# Varying a nanobody against a Morganellaceae bacteriophage protein

The target is a bacteriophage protein from Morganellaceae.

Target sequence: MLVEITLSPIPNQTTSFTIGTDLIDLTLESRLGNIFATVQKNGEYLVCNRICRNLSYICRWLVFVDIEGNTDPQYTGLGSRYKLVWNDEI

Starting nanobody, numbered sequentially along the chain: EVQLVESGGGLVQPGGSLTLSCAASGFVSSLDIMAWYRQAPGKKRELVAAIFARGSTIYMDSVKGRFTISRDNAKNSVYLQMNSLRAEDTAVYYCARHPYDGGYEDSWGQGTLVTVSS

Co-folded model of the target and the binder:
């Protein structure tokens, strides 16, 4: 099942959410027109400063989707054009 | 290299149905995200639907309830069932493969034309 992660359309943000019993900490940072993600699961880093591409997993469960076309996420479209989804299918 | 070949396009009346098929040759991981895009003349290519490894799907709003994406990993194929077709669905439809790890280029088919006209 896909779970959408709520984001704000701002250049830099940190948010936390729970998947099952796991606490996920997500940091998104905008640099030179790209978004970089750092993801922690229960305090352990899964990825650091991973560049975000459309429909390419940031880590196994987490992916951005451009619901309009095939472009990489931009901060001005976070939460609208660019949806971040957790895919709990393994 | 992965090659994608679309088929099933054609001329259909409004309210009609078509099934598009996409056959992949070469290595496609069952983890890859597969998608259908479309492009009408003078418009940007837009996402129609995407399907994840185990069948979770995303649809553009205008096609929800009318189109169904599916995949058959054993046949290395992706399908788009299009029902209740409208004139605005007229476009070239493209199959795409998005590598799950992001380390490789997306793959695209050549497109199949769908024309919805009276």

Every structure here, and every gain, loss or tie in binding, is computed rather than measured.

## Trial 1: Ser56Tyr and His98Ile

Binder Ser56, in CDR2, touches target Leu2 and hydrogen-bonds to Glu89, while binder His98, in CDR3, rests on target Leu55. Compared with the starting design, this variant ranks far lower for predicted binding.

Tyr56 meets target Leu2, Val85 and Glu4, and Ile98 keeps Leu55. But the pose shifts, breaking the backbone hydrogen bond between binder Leu47 and target Glu68. Tyrosine may be too bulky here, though either change could be responsible.

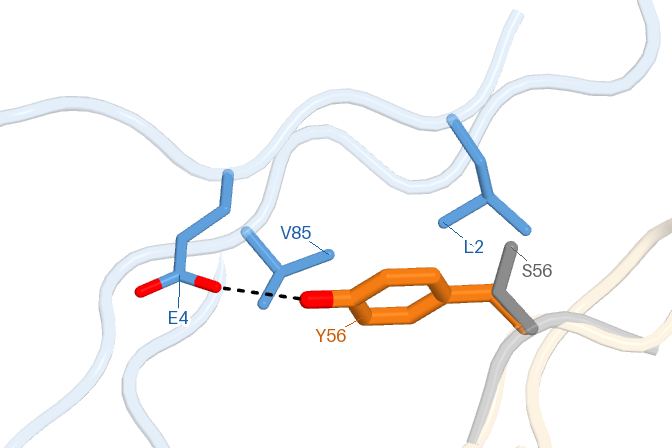
Ser56Tyr, with the old binder laid onto the new pose, shows the old side chain in gray, the new in orange, and target Leu2, Glu4 and Val85 in blue. In every panel, a dashed line is a polar contact in that particular model; some don't hold up in repeat predictions, and the text doesn't count them.

## Trial 2: Ile33Leu and Arg54Ser

Ile33, in CDR1, sits against target Leu55 and Tyr57, and CDR2's Arg54 lies along target Glu89. For this pair, the computed binding verdict is strongly unfavorable.

Ser54 adds a hydrogen bond to target Asn87, but Leu33 loses target Tyr57, and binder Leu47 leaves target Ile67 and Glu68. Leucine branches farther from the backbone than isoleucine, which may spoil the fit.

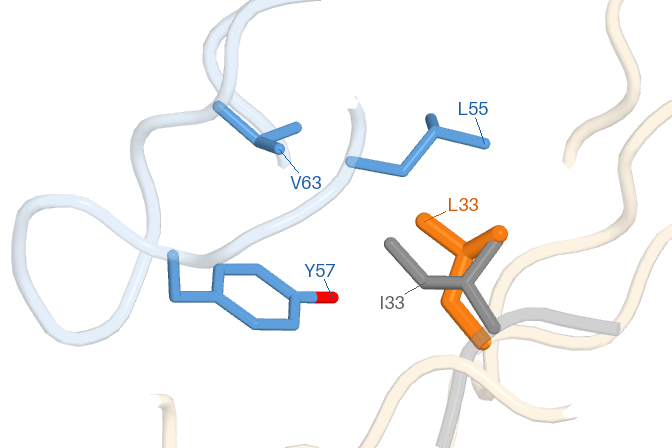
Ile33Leu is shown beside target Leu55, Tyr57 and Val63.

## Trial 3: His98Asp and Tyr100Val

In CDR3, His98 contacts target Leu55, and Tyr100 lies against target Tyr57, their backbones hydrogen-bonded. Under these changes, the predicted affinity moves sharply downward.

Asp98 only grazes the target, Val100 has no lasting contact, and the binder settles into a different pose. A carboxylate is probably a poor neighbor for leucine, and valine may lack the reach of an aromatic ring.

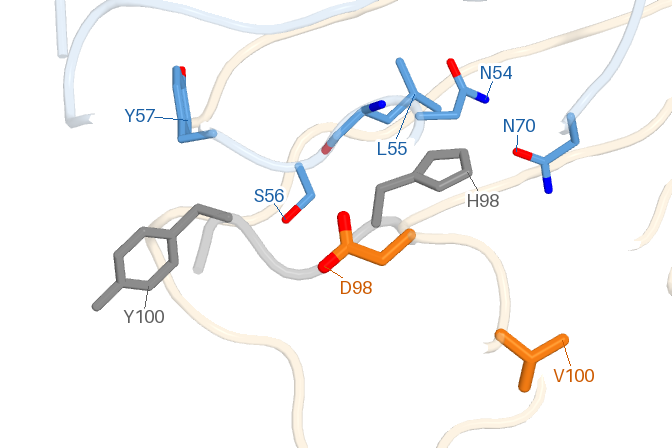
His98Asp and Tyr100Val appear with target Asn54, Leu55, Ser56, Tyr57 and Asn70.

## Trial 4: Gly102Pro and Asp106Thr

The backbone of CDR3's Gly102 hydrogen-bonds to target Ser56, and binder Asp106 brushes target Asn70. The modeled complex suggests that the pair tightens binding, and this variant becomes the working design.

Pro102 only skims the target, and Thr106 makes no stable contact. Binder Tyr100 trades its backbone bond with target Tyr57 for packing and a hydrogen bond at Arg60, while binder Phe52 gains target Val85. Proline may stiffen the loop in a useful shape, although its effect is not isolated.

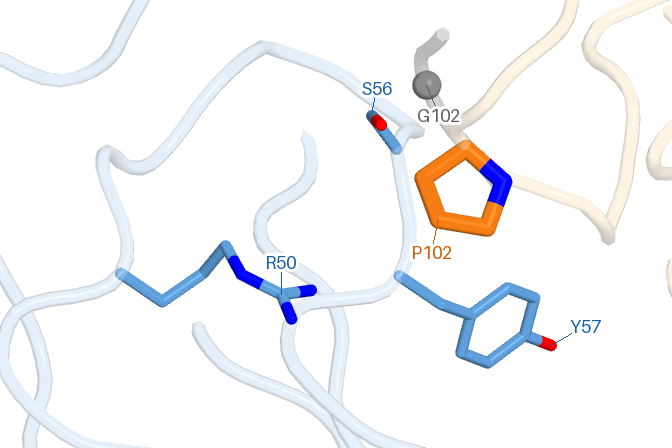
Gly102Pro is drawn near target Arg50, Ser56 and Tyr57.

## Trial 5: Phe52Arg and Tyr100Trp

Phe52, in CDR2, rests against target Leu2 and Val85, and binder Tyr100 against target Tyr57 and Arg60. Predicted affinity turns out much lower than the working design's.

Arg52 turns to hydrogen-bond with target Tyr57 and the Arg60 backbone, while Trp100 lies against target Arg50, Tyr57 and Ile58. Binder Leu47 loses its backbone bond. The new polar contacts apparently cannot repay the loss of the original packing.

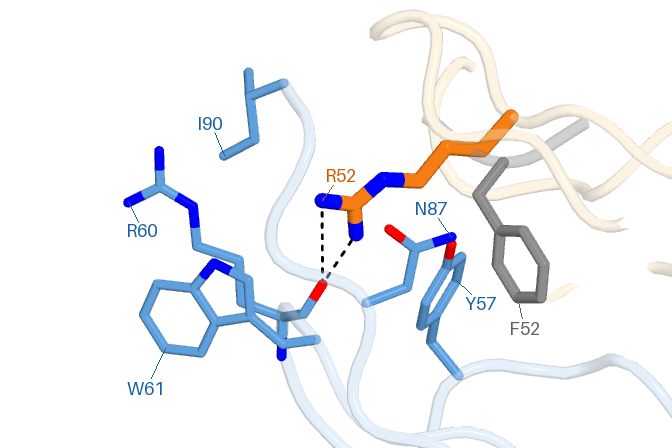
Phe52Arg, with the old binder laid onto the new pose, appears among target Tyr57, Arg60, Trp61, Asn87 and Ile90.

## Trial 6: Phe52His and Tyr100Met

The same binder rings are replaced, Phe52 on target Leu2 and Val85, and Tyr100 on target Tyr57 and Arg60. With these changes, affinity is expected to decrease steeply.

The variant cannot be placed reliably on the target, so there are no contacts to interpret. Histidine's smaller, more polar ring plausibly suits the hydrophobic patch less well.

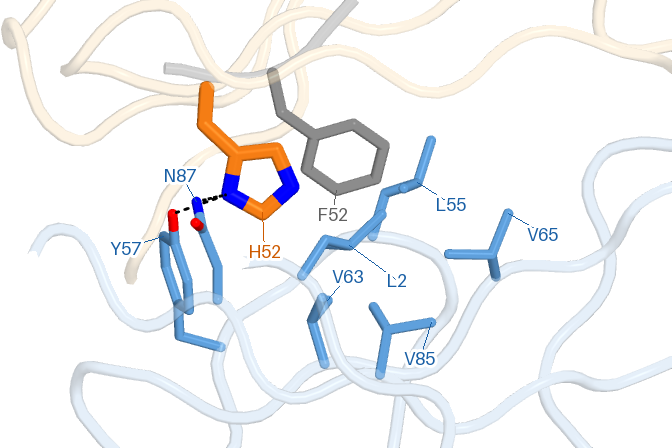
Phe52His is shown with target residues including Leu2, Leu55, Val65 and Val85.

## Trial 7: Leu31Met and Arg54Gln

Leu31, in CDR1, touches target Ile90, and binder Arg54 touches neighboring Glu89. Benchmarked against the working design, the variant ranks about equally for predicted binding and is not carried forward.

Met31 and Gln54 keep those partners, and the backbone of binder Ala53 gains a hydrogen bond to target Asn87. This suggests that position 54 needs no positive charge, even beside a glutamate.

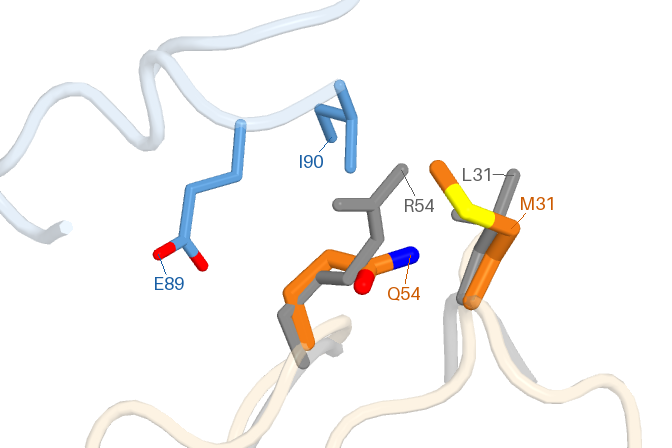
Arg54Gln and Leu31Met appear beside target Glu89 and Ile90.

## Trial 8: Arg54Gly and Glu105Lys

Binder Arg54 leans on target Glu89, whereas CDR3's Glu105 has no consistent partner on the target. The predicted binding verdict is favorable, and both changes join the working design.

Gly54 hardly reaches Glu89, and Lys105 finds no partner either. However, binder Phe52 gains target Leu55 and Val65, and the Leu31 backbone bonds to target Tyr57, while binder Tyr100 loses its bond to Arg60. Glycine may let CDR2 settle more snugly, though lysine could also help through longer-range attraction to acidic target residues.

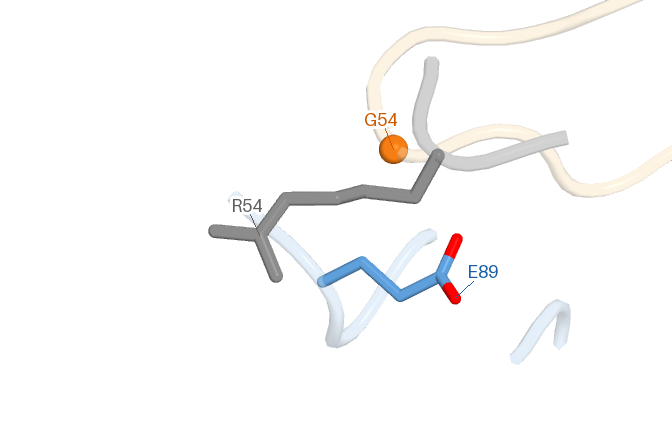
Arg54Gly is drawn next to target Glu89.

## Trial 9: Ile33Leu and Ser56Arg

Binder Ile33 now contacts target Leu55, Tyr57 and Val63. Binder Ser56 touches target Leu2 and hydrogen-bonds to Glu89 and the Met1 backbone. The modeled complex suggests that these changes loosen binding greatly.

Arg56 forms a salt bridge with target Glu89 but gives up Met1. Leu33 loses target Val63, and binder Leu47 comes away from target Ile67 and Glu68. Both Ile33Leu variants lose those framework contacts, casting suspicion on leucine without isolating it.

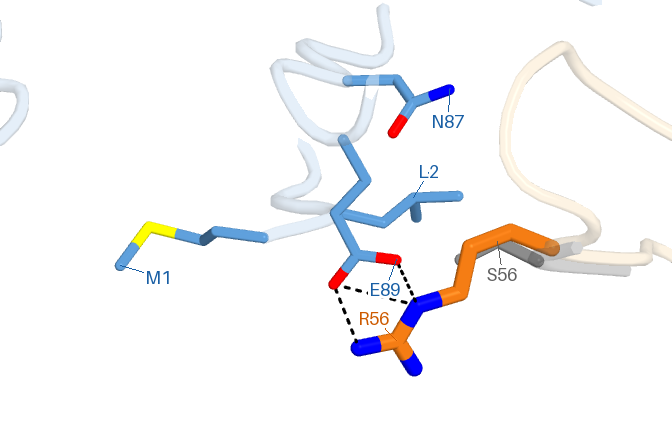
Ser56Arg is shown with target Met1, Leu2, Asn87 and Glu89.

## Trial 10: Leu31Phe and Ile58Trp

Binder Leu31 touches target Ile90 and bonds through its backbone to Tyr57, while CDR2's Ile58 covers target Leu2 and Val65. Under this pair, computed affinity falls a long way.

Phe31 keeps Ile90 but drops the hydrogen bond. Trp58 abandons its old partners for target Ile67, which binder Leu47 loses along with its bond to Glu68. The large indole probably crowds Leu47 out.

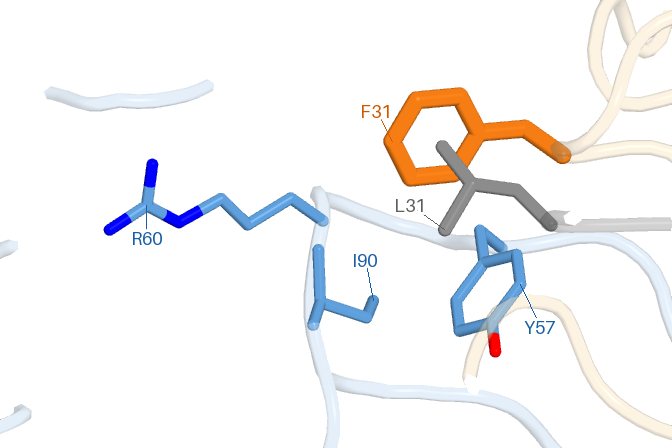
Leu31Phe appears near target Tyr57, Arg60 and Ile90.

## Trial 11: Ser56Met and Tyr100Ile

Binder Ser56 hydrogen-bonds to target Met1 and Glu89 beside Leu2, and binder Tyr100 rests on target Tyr57. Modeled affinity following these changes turns out lower.

Met56 lies against target Met1 and Leu2, and Ile100 still reaches Tyr57, but the serine's hydrogen bonds are gone. Greasy contact seems an incomplete substitute for the hydroxyl, and losing the ring at 100 may cost something too.

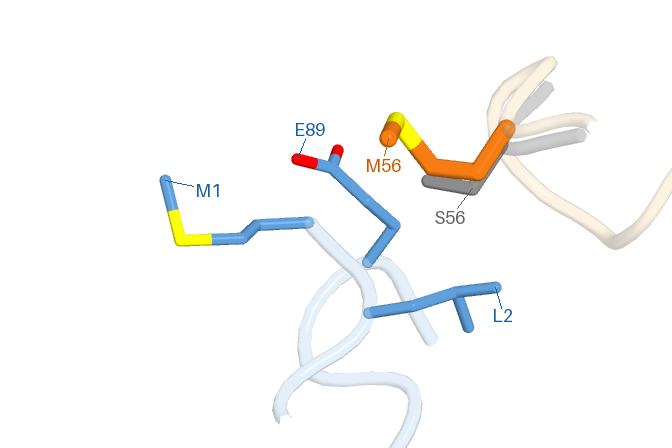
Ser56Met is drawn beside target Met1, Leu2 and Glu89.

## Trial 12: Pro99Met and Pro102Tyr

In CDR3, Pro99 has no persistent target contact, and Pro102 grazes target Arg50 and Ser56. With both replaced, affinity is predicted to decrease.

Met99 brushes target Leu55 and Ser56, Tyr102 meets target Arg50, and binder Tyr104 reaches target Arg53, while binder Leu31 loses its backbone bond. The prolines may be worth more as restraints on the loop than their replacements are as contacts.

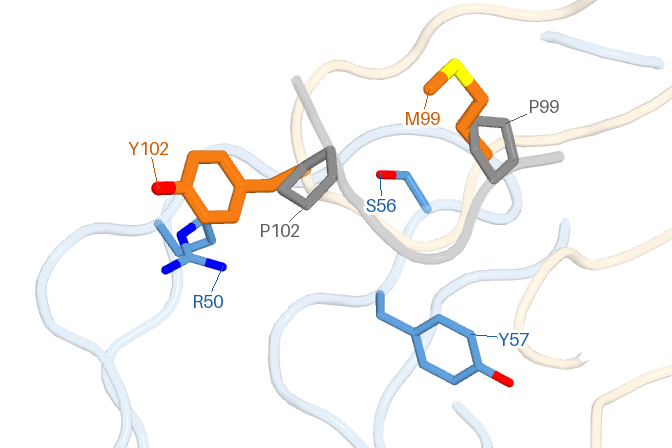
Pro102Tyr and Pro99Met are shown with target Arg50, Ser56 and Tyr57.

## Trial 13: Gly54Arg and Ser56Gln

Binder Gly54 scarcely meets target Glu89, and binder Ser56 engages target Met1, Leu2 and Glu89. Set against the working design, the variant ranks lower for predicted binding.

Both new residues hydrogen-bond to target Glu89, and Gln56 also to Asn87. Yet the Met1 bond disappears, and binder Phe52 loses target Leu55 and Val63. Longer side chains may prop CDR2 away from the hydrophobic surface.

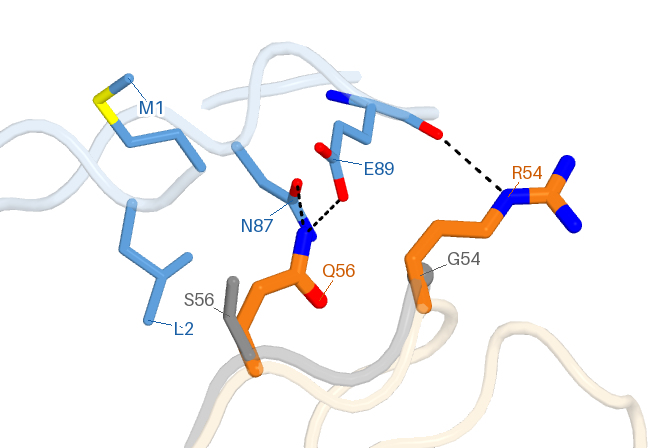
Ser56Gln and Gly54Arg appear with target Met1, Leu2, Asn87 and Glu89.

## Trial 14: Ile58Val and Pro99Val

Binder Ile58 contacts target Leu2 and Val65, while binder Pro99 has no regular partner. Here the computed binding verdict is roughly neutral, and the working design stays.

Val58 only brushes the same residues, and Val99 remains without a partner. Slightly less bulk at 58 seems tolerable. Proline at 99 looks dispensable too, so the previous proline trial may reflect position 102 or methionine in particular.

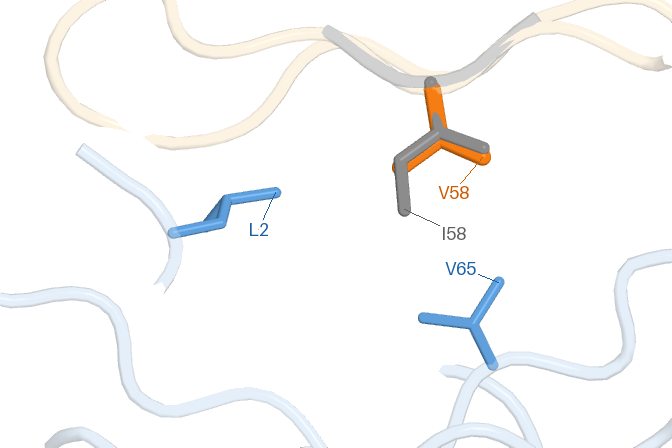
Ile58Val is drawn with target Leu2 and Val65.

## Trial 15: Phe52Met and Gly55Ala

Binder Phe52 nestles among target Leu2, Leu55, Val63, Val65 and Val85, and CDR2's Gly55 skims target Glu89. The modeled complex suggests that the pair loosens binding.

Met52 retains only Leu2, Ala55 makes no lasting contact, and binder Ser56 loses its bond to Glu89. A flexible chain probably fills this patch less well than a flat ring, though alanine could also strain the turn.

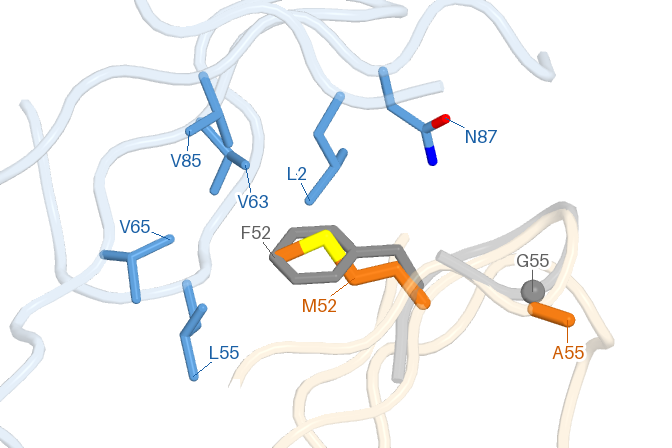
Phe52Met and Gly55Ala are shown with target Leu2, Leu55, Val63, Val65, Val85 and Asn87.

## Trial 16: Tyr104Glu and Thr106Asp

Neither Tyr104 nor Thr106, both in CDR3, holds a steady contact with the target, and the second change restores the starting aspartate. Predicted affinity turns out higher, and the working design takes both changes.

The new acids also stay off the interface. Binder Tyr100 regains its bond to the target Arg60 backbone, while binder Leu31 loses its bond and Phe52 loses target Val63 and Val85. These contacts do not clearly explain the gain.

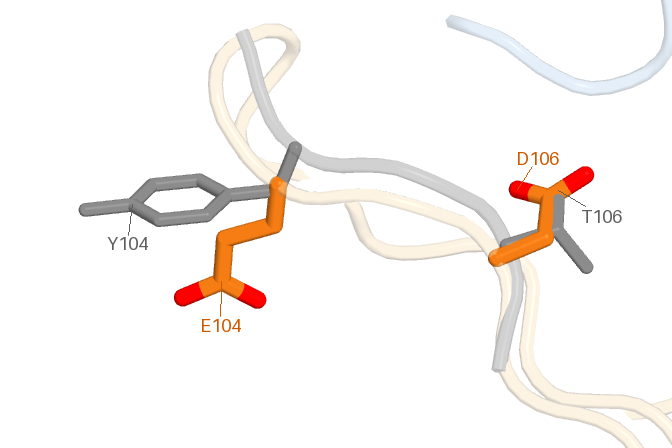
Tyr104Glu and Thr106Asp are shown with no target residue close enough to draw.

## Trial 17: Phe52Ile and Gly54Glu

Binder Phe52 lies on target Leu2, Leu55 and Val65, and binder Gly54 just reaches target Glu89. With these changes, affinity is expected to drop substantially.

Ile52 keeps only Leu2, and Glu54 makes little contact. The hydrogen bonds to the backbones of target Met1 and Arg60 vanish. Lost ring packing is a likely cause, perhaps compounded by repulsion between the glutamates.

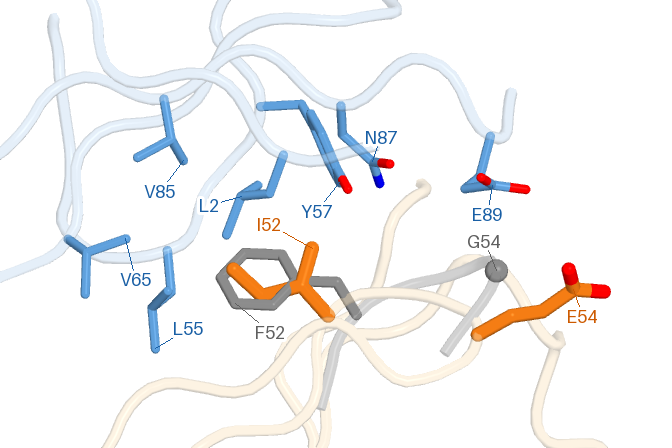
Phe52Ile and Gly54Glu appear with target residues including Leu2, Leu55, Val65 and Glu89.

## The final design

The best design overall comes from trial 16. It carries Arg54Gly, Gly102Pro, Tyr104Glu and Glu105Lys, and its predicted binding ranks far above the start, with a confidently modeled interface.

Final sequence: EVQLVESGGGLVQPGGSLTLSCAASGFVSSLDIMAWYRQAPGKKRELVAAIFAGGSTIYMDSVKGRFTISRDNAKNSVYLQMNSLRAEDTAVYYCARHPYDPGEKDSWGQGTLVTVSS

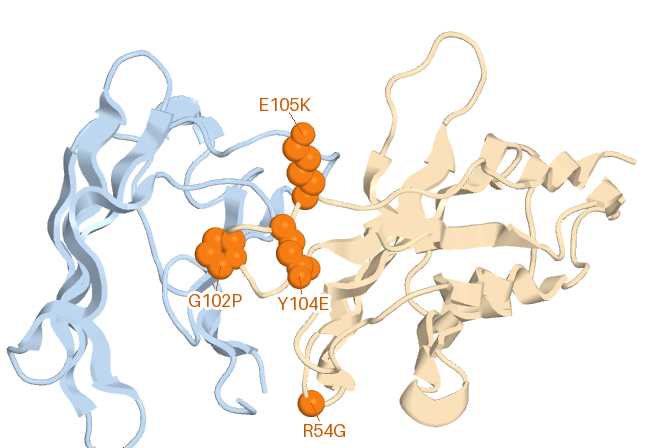
The whole final complex shows the target in pale blue and the binder in pale orange, with side chains that differ from the start as orange spheres.

## What this target wants from a binder

Because the changes come in pairs, preferences at single positions are inferences. The predictions favor hydrophobic cover for target Leu2, Leu55, Tyr57 and Val65: phenylalanine at binder position 52, isoleucine at 33, and isoleucine or valine at 58. In CDR3, they favor His98 against target Leu55 and Tyr100 against target Tyr57 and Arg60. The framework contributes too, with Tyr37 and Trp108 on target Asn70 and Leu47 on target Ile67. Every variant seen to lose Leu47's backbone bond to target Glu68 ranks far lower.

Around this core, the predictions favor small CDR2 residues, with glycine at 54 and a hydrogen-bonding serine at 56, plus proline at 102. They disfavor replacing the rings at 52 and 100, lengthening the side chain at 56, and putting tryptophan at 58. An added hydrogen bond or salt bridge is not expected to pay if the hydrophobic packing is pushed out of place to make it.